Student: The target is a DUF2384 domain-containing protein from an Actinomycetes bacterium: MVRKGQVVSARTAAAVSKAALRASEYLGLKQKEFAQIVGVSPTKVSHLWAADYQLNSSIKSERENSILFIRLFKSLDAVLSDKEAARVWLRGENTALGDSPFNLIQSIEGLVHVVNYLESQQRQMDQ

The starting binder is this nanobody: QVQLQESGGGLVQAGDSLRLSCTTSGSTSGIISMGWFRQAPGEEREFGASIVGRRTTNYADSVKGRFTISRDNAKNTVYLQMNSLKAEDTAVYYCAANRGIPLRNIRGYDYWGQGTQVTVSS

Predicted structure:
């Protein structure tokens, strides 16, 4: 079976990488924590900051995790509009989620769960 | 353990204003959501207002435009400014808090004060 992989434009890969890095810095994540969340090896993550590597759409897990992480940030920012509150929320215990959001997003299953939660809350906002 | 203490309730005339305060103490690390709920005699406790972070607020339709929730982080205190009070606003007002983002959902608030009575006479 021929591997289905289409070359994503360098412009699109750069945009995903840039958005994910901005979200990571906004949320106060260390490079190691970011790497775990998006599924990138520690070696690759240092190259992202040096602009020597871009999140590759042909590596499905990196792209999907990065897009979910960006969705997490956008929904969280829409709900809180408060950088310090976002950082506190991320690492605090959360009865509705059953664990801290930070612990949950260490796995793809937990990342999806937290994104669904935040997007649901965003839809309920009175703004 | 988080403790919430309301104050500022009392008896006022319709059309008057009143300001409620709620001070948090104890293990307050991570409390990002605060809200005010109210319960009239014989009624279910209902959402009034919430604040998430410093400035993101939500209001019940019945109080929108008349009530303002605000927060003073230096004092660990949230306020409810109640203007143009009506007899229908007579209730026990409860402060509530959470580490999540429950918004209007009463079951999403883990910590509660004892309540303060507000009575509005005509």
């Amino acid at each position: 079976m021929v591997r289905k992989g289409q070359v994503v434009s360098a412009r699109t890969a750069a945009a995903v990488s840039k958005a994910a890095l901005r979200a990571s810095e906004y949320l106060g994540l260390k490079q190691k924590e970011f790497a775990q969340i998006v599924g990138v090896s520690p070696t690759k993550v240092s190259h992202l900051w040096a602009a020597d590597y871009q999140l590759n759409s042909s590596i499905k897990s990196e792209r999907e995790n990065s897009i979910l992480f960006i969705r997490l940030f956008k929904s969280l920012d829409a709900v809180l509009s408060d950088k310090e509150a976002a950082r506190v929320w991320l690492r605090g215990e959360n009865t509705a989620l059953g664990d801290s959001p930070f612990n949950l997003i260490q796995s793809i299953e937990g990342l999806v769960h937290v994104v669904n939660y935040l997007e649901s809350q965003q839809r309920q906002m009175d703004q | 353990q988080v403790q919430l203490q309301e104050s500022g309730g009392g008896l006022v005339q319709a059309g008057d204003s009143l300001r409620l305060s709620c001070t948090t103490s104890g293990s307050t690390s991570g409390i990002i959501s605060m809200g005010w709920f109210r319960q009239a005699p014989g009624e279910e406790r209902e959402f009034g207002a919430s604040i998430v972070g410093r400035r993101t607020t939500n209001y019940a339709d019945s109080v929108k435009g008349r009530f303002t929730i605000s927060r003073d982080n230096a004092k660990n205190t949230v306020y409810l400014q109640m203007n143009s009070l009506k007899a229908e606003d007579t209730a026990v007002y409860y402060c509530a808090a959470n580490r999540g983002i429950p918004l209007r959902n009463i079951r999403g608030y883990d910590y509660w004060g004892q309540g303060t009575q507000v009575t509005v006479s005509s």

Tutor: All structures and binding outcomes here are computed predictions, not measurements.

Student: Numbering sequentially along each chain, binder T56 in CDR2 hydrogen-bonds to the backbone of target L80, while G100 in CDR3 grazes target W89, N94 and Y117. Is T56→S/G100→S harmful or helpful to the complex?

Tutor: Very harmful, by prediction: no reliable binding pose emerges. Losing threonine's methyl group or glycine's flexibility could be responsible, but the pair doesn't separate them.

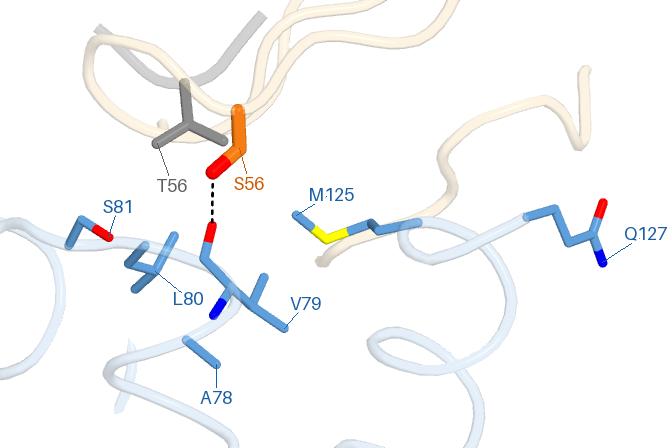
T56→S near target V79, L80 and S81, with the old side chain gray, the new one orange and target residues blue. Each close-up shows one of several predicted models, with close polar atoms joined by dashes; the description keeps to bonds found in a majority of the models.

Student: Can you tell me whether T56→L alone, at that same contact with target L80, improves or worsens binding?

Tutor: It greatly worsens predicted binding, leaving no convincing complex. Leucine is bulkier and its side chain cannot hydrogen-bond, so it probably suits this exposed stretch of target backbone poorly.

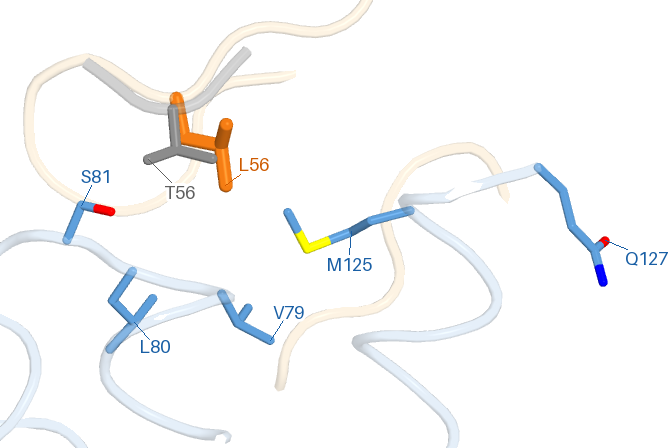
T56→L beside target V79, L80 and S81.

Student: Binder R54 in CDR2 makes a backbone hydrogen bond to target D82, and L103 in CDR3 rests against target Q121 and M125. Is the R54→K/L103→Y mutant predicted to strengthen or weaken binding?

Tutor: Predicted to weaken it sharply, with no dependable pose. Lysine keeps the charge but loses arginine's broad, flat tip, and tyrosine may crowd the target helix. Either could be the cause.

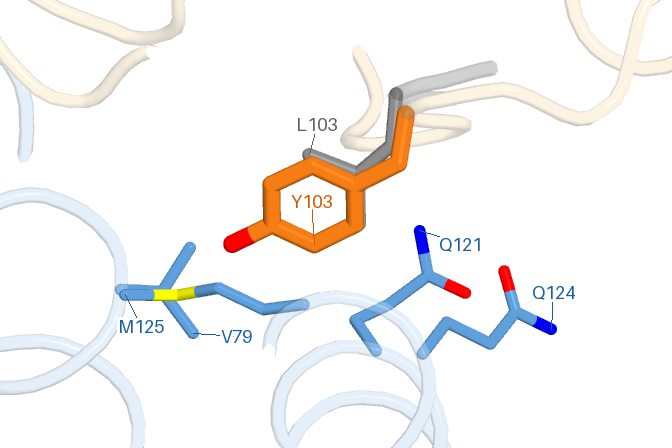
L103→Y with target V79, Q121, Q124 and M125.

Student: I32 in CDR1 touches target A85, V88 and W89. I101 in CDR3 nestles against target V79, L80 and W89, while its backbone hydrogen-bonds to Y117 and Q121. Is I32→W/I101→L harmful or helpful?

Tutor: Very harmful in the prediction, which cannot place the binder with confidence. Both residues stay hydrophobic, so size or shape is the likely problem, at one position or both.

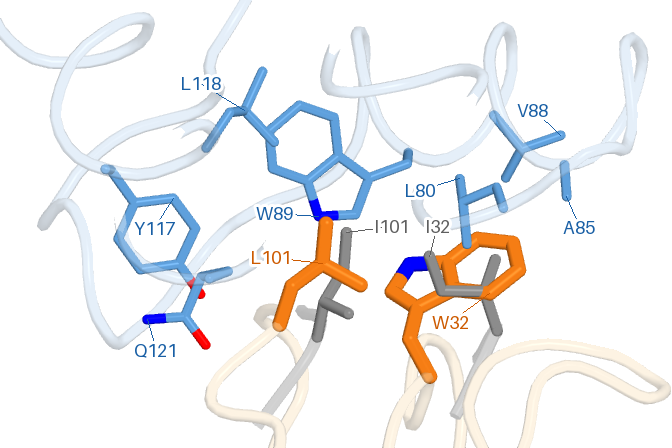
I32→W/I101→L among target L80, A85, V88, W89 and Y117.

Student: Does I32→A/I101→S, with smaller side chains on that same patch around target W89, improve or worsen binding?

Tutor: It worsens predicted binding severely, and again no clear pose forms. Shrinking both isoleucines probably removes too much nonpolar contact with the target's helices, though their separate costs are unknown.

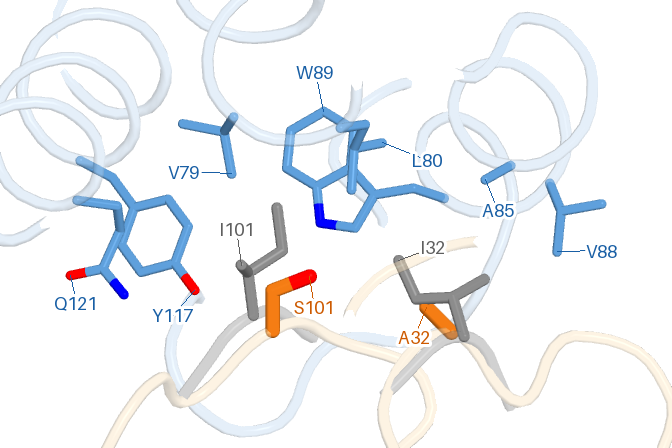
I32→A/I101→S laid onto the earlier design's pose, near target L80, A85, V88 and W89.

Student: Is I101→V alone, against target V79, L80 and W89, predicted to strengthen or weaken binding?

Tutor: Predicted to weaken it greatly, leaving the pose uncertain. Valine keeps isoleucine's branching and is just one carbon smaller, which suggests that this hydrophobic site needs to be filled quite precisely.

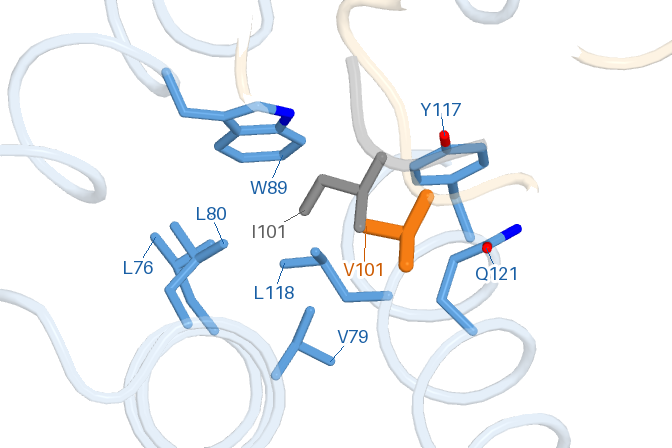
I101→V among target V79, L80, W89 and Y117.

Student: In CDR2, V52 leans on target L80 and T56 bonds to its backbone. Is V52→A/T56→N harmful or helpful?

Tutor: Neither; the prediction is roughly neutral, so the starting design remains the current lead. Binder A52 only brushes L80, N56 hydrogen-bonds to the backbone of target V79, and binder R54 gains packing against target D82. Asparagine plausibly takes over threonine's polar role.

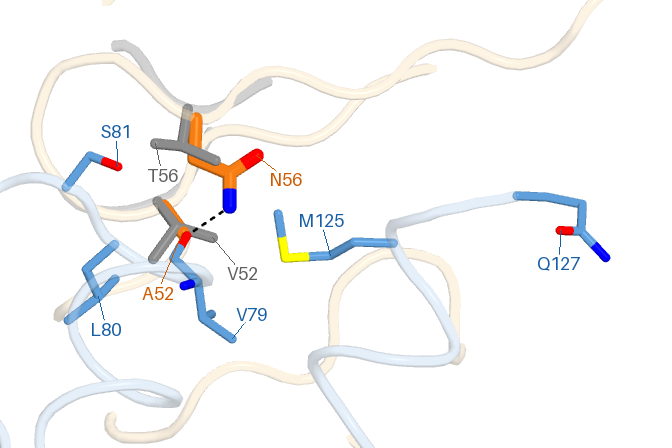
V52→A/T56→N near target V79, L80 and S81.

Student: Can you tell me whether I32→V, where the binder meets target A85, V88 and W89, improves or worsens binding?

Tutor: It worsens predicted binding. Valine still reaches A85 and W89 but loses V88. Binder T56 gains a hydrogen bond to the backbone of target V79, which apparently doesn't make up for the reduced hydrophobic coverage.

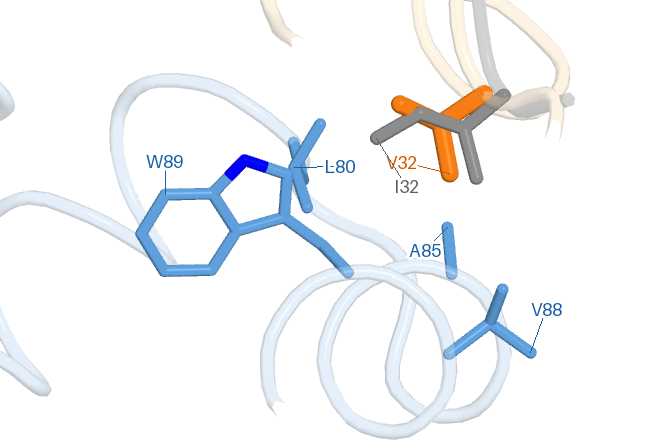
I32→V with target L80, A85, V88 and W89.

Student: G30 in CDR1 just skims target V88, and N98 in CDR3 has no lasting target contact. Is G30→S/N98→S predicted to strengthen or weaken binding?

Tutor: Predicted to strengthen it, and this mutant becomes the current lead. Neither serine adds a contact. Binder T56 shifts its hydrogen bond from the backbone of target L80 to that of V79, and binder R54 loses its backbone bond to target D82. These contacts don't explain the gain; an effect on loop shape is possible.

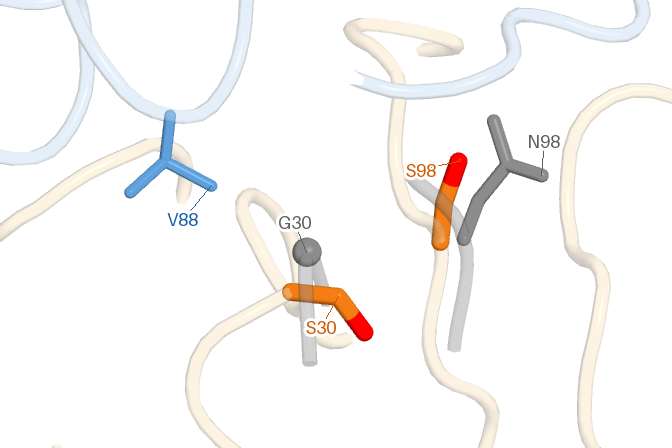
G30→S/N98→S with target V88.

Student: In this lead, binder I101 still sits against target V79, L80 and W89, with a backbone bond to Q121. Is I101→K harmful or helpful?

Tutor: Predicted to be very harmful, with no trustworthy pose. Lysine would put a charge among nonpolar side chains, probably giving up water with little compensation.

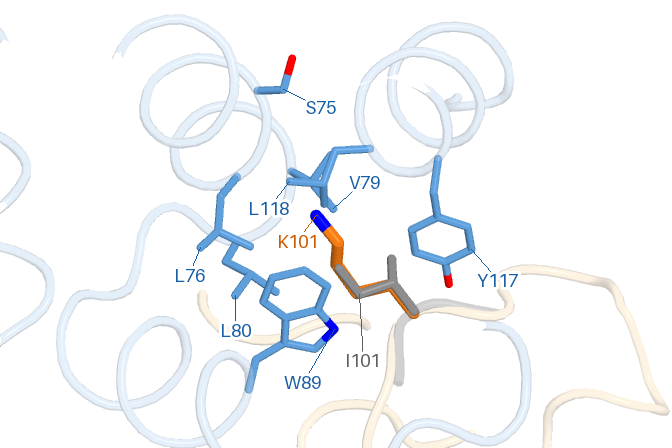
I101→K laid onto the earlier design's pose, among target V79, L80, W89 and Y117.

Student: Binder G100 makes only glancing contact with target W89 and N94. Does G100→E improve or worsen binding?

Tutor: It worsens modelled binding. Glutamate lies against target loop residues N94 and T95, hydrogen-bonding to T95's side chain and backbone. However, binder D110 loses its own bond to T95, and binder R54 loses a salt bridge with target D82. The new contacts seem to cost more than they bring.

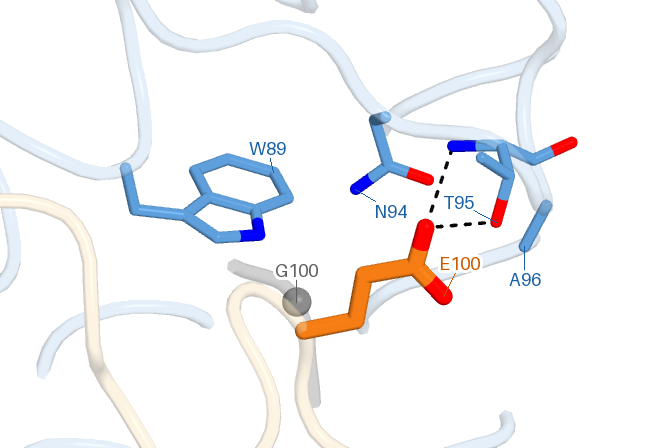
G100→E beside target W89, N94, T95 and A96.

Student: In CDR2, R55 hardly reaches target S81, and N58 only grazes target M125. Is R55→W/N58→L predicted to strengthen or weaken binding?

Tutor: Predicted to strengthen it, so both edits join the current lead. W55 rests on target D82, L58 packs against M125, and binder R54 regains its backbone bond to D82. Turning marginal contacts into firm packing probably helps, although this pair alone can't divide the credit.

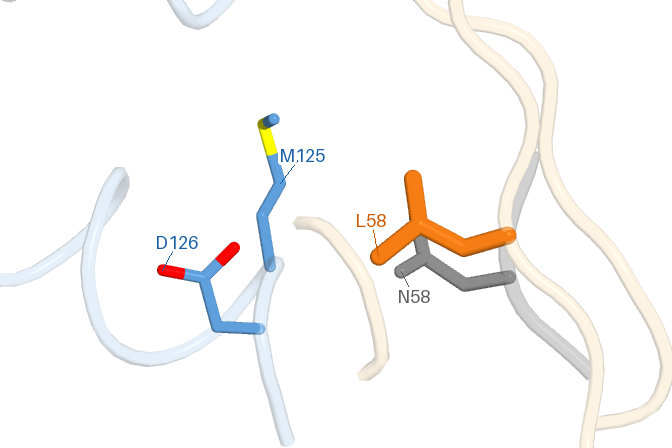
N58→L near target M125 and D126.

Student: Is L58→N, which reverts the residue lying against target M125 and keeps binder W55, harmful or helpful?

Tutor: Harmful, by prediction, so leucine stays. Asparagine scarcely meets M125, binder V52 loses its packing with target L80, and binder R54 loses its packing and backbone bond with target D82. This isolates a contribution from L58, whose nonpolar side chain likely suits methionine and steadies CDR2.

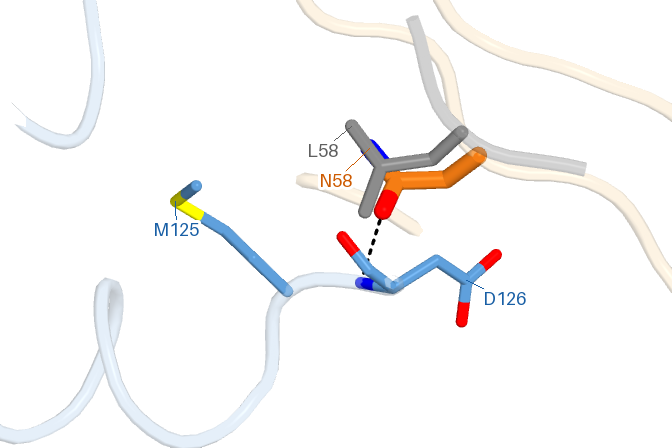
L58→N near target M125 and D126.

Student: Binder G100 still only brushes target W89 and N94. Can you tell me whether G100→D improves or worsens binding?

Tutor: It improves predicted binding and is carried into the current lead. Aspartate hydrogen-bonds to target W89, N94 and Y117 and packs against Y117. Binder I101 trades packing with W89 for target Q121. One carbon shorter than glutamate, aspartate seems to hold its carboxylate among these hydrogen-bond donors, whereas glutamate reaches on to T95.

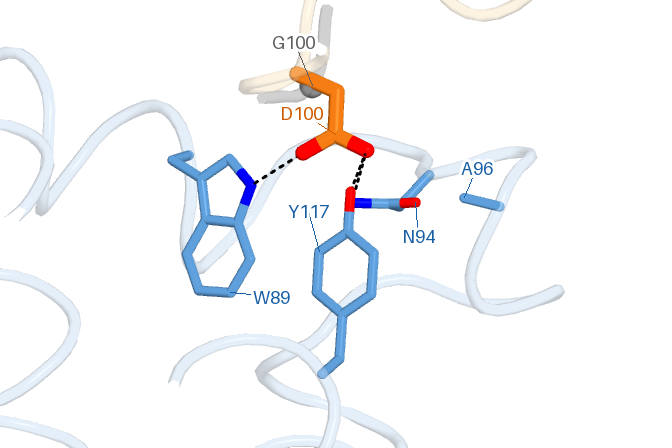
G100→D among target W89, N94, A96 and Y117.

Student: Binder T56 now bonds to the backbone of target V79, and binder L58 rests on target M125. Is T56→V/L58→P predicted to strengthen or weaken binding?

Tutor: Predicted to weaken it. Valine touches target L80 but lacks the hydroxyl for that bond, and proline makes no stable target contact. Binder R104 also loses its bond to the backbone of target Q124. Either edit could account for the decline, and proline may also distort the binder's backbone.

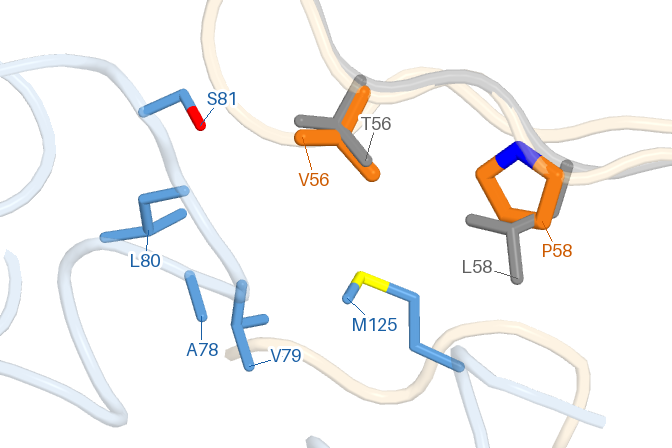
T56→V/L58→P near target V79, L80, S81 and M125.

Student: In the current lead, binder W55 lies against target S81. Is W55→Y harmful or helpful?

Tutor: Neither; predicted binding stays about the same, and tryptophan is kept. Tyrosine settles against target D82 instead, suggesting that this target loop accepts either aromatic ring.

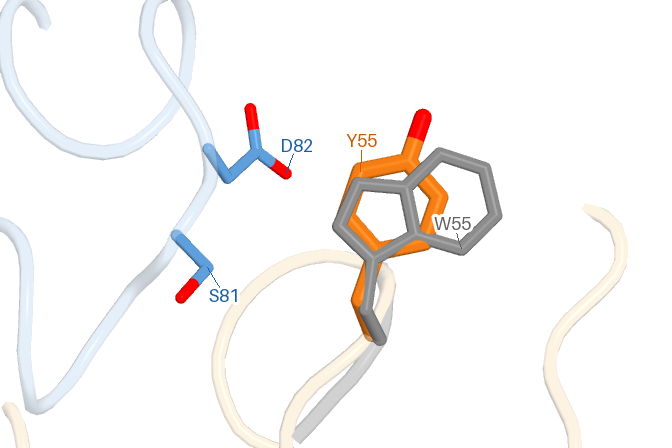
W55→Y beside target S81 and D82.

Student: Which design is best overall?

Tutor: The one carrying G30→S/R55→W/N58→L/N98→S/G100→D. Its interface is modelled with confidence, and it is predicted to bind far better than the starting nanobody.

Its sequence is: QVQLQESGGGLVQAGDSLRLSCTTSGSTSSIISMGWFRQAPGEEREFGASIVGRWTTLYADSVKGRFTISRDNAKNTVYLQMNSLKAEDTAVYYCAASRDIPLRNIRGYDYWGQGTQVTVSS

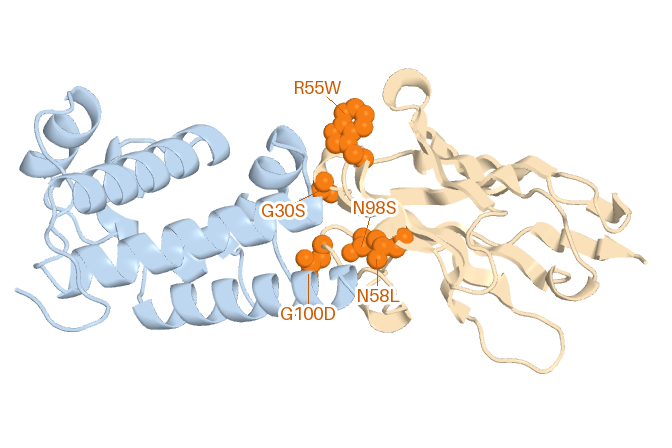
The whole final complex, with the target pale blue, the binder pale orange and side chains that differ from the start as orange spheres.

Student: What does this target want from a binder?

Tutor: The predictions favor closely fitted aliphatic side chains against its helices: binder I32 on target A85, V88 and W89, binder I101 on target V79, L80 and Q121, and binder L58 on target M125. Binder L103 also covers target Q121, Q124 and M125, though no mutant tests it alone.

Around that core, they favor polar groups with suitable reach. Binder D100 bonds to target W89, N94 and Y117, and binder T56 to the backbone of target V79, where asparagine also looks tolerable. Binder R54 forms a salt bridge with target D82, and binder R104 bonds to the backbone of target Q124. Binder position 55 accepts tryptophan or tyrosine beside target S81 and D82.

They disfavor shortening either isoleucine, putting lysine at binder position 101, placing leucine at 56, returning 58 to asparagine, or using glutamate at 100. Matching the chemistry is only part of the fit: at 32, 100 and 101, a single carbon appears to change the predicted outcome.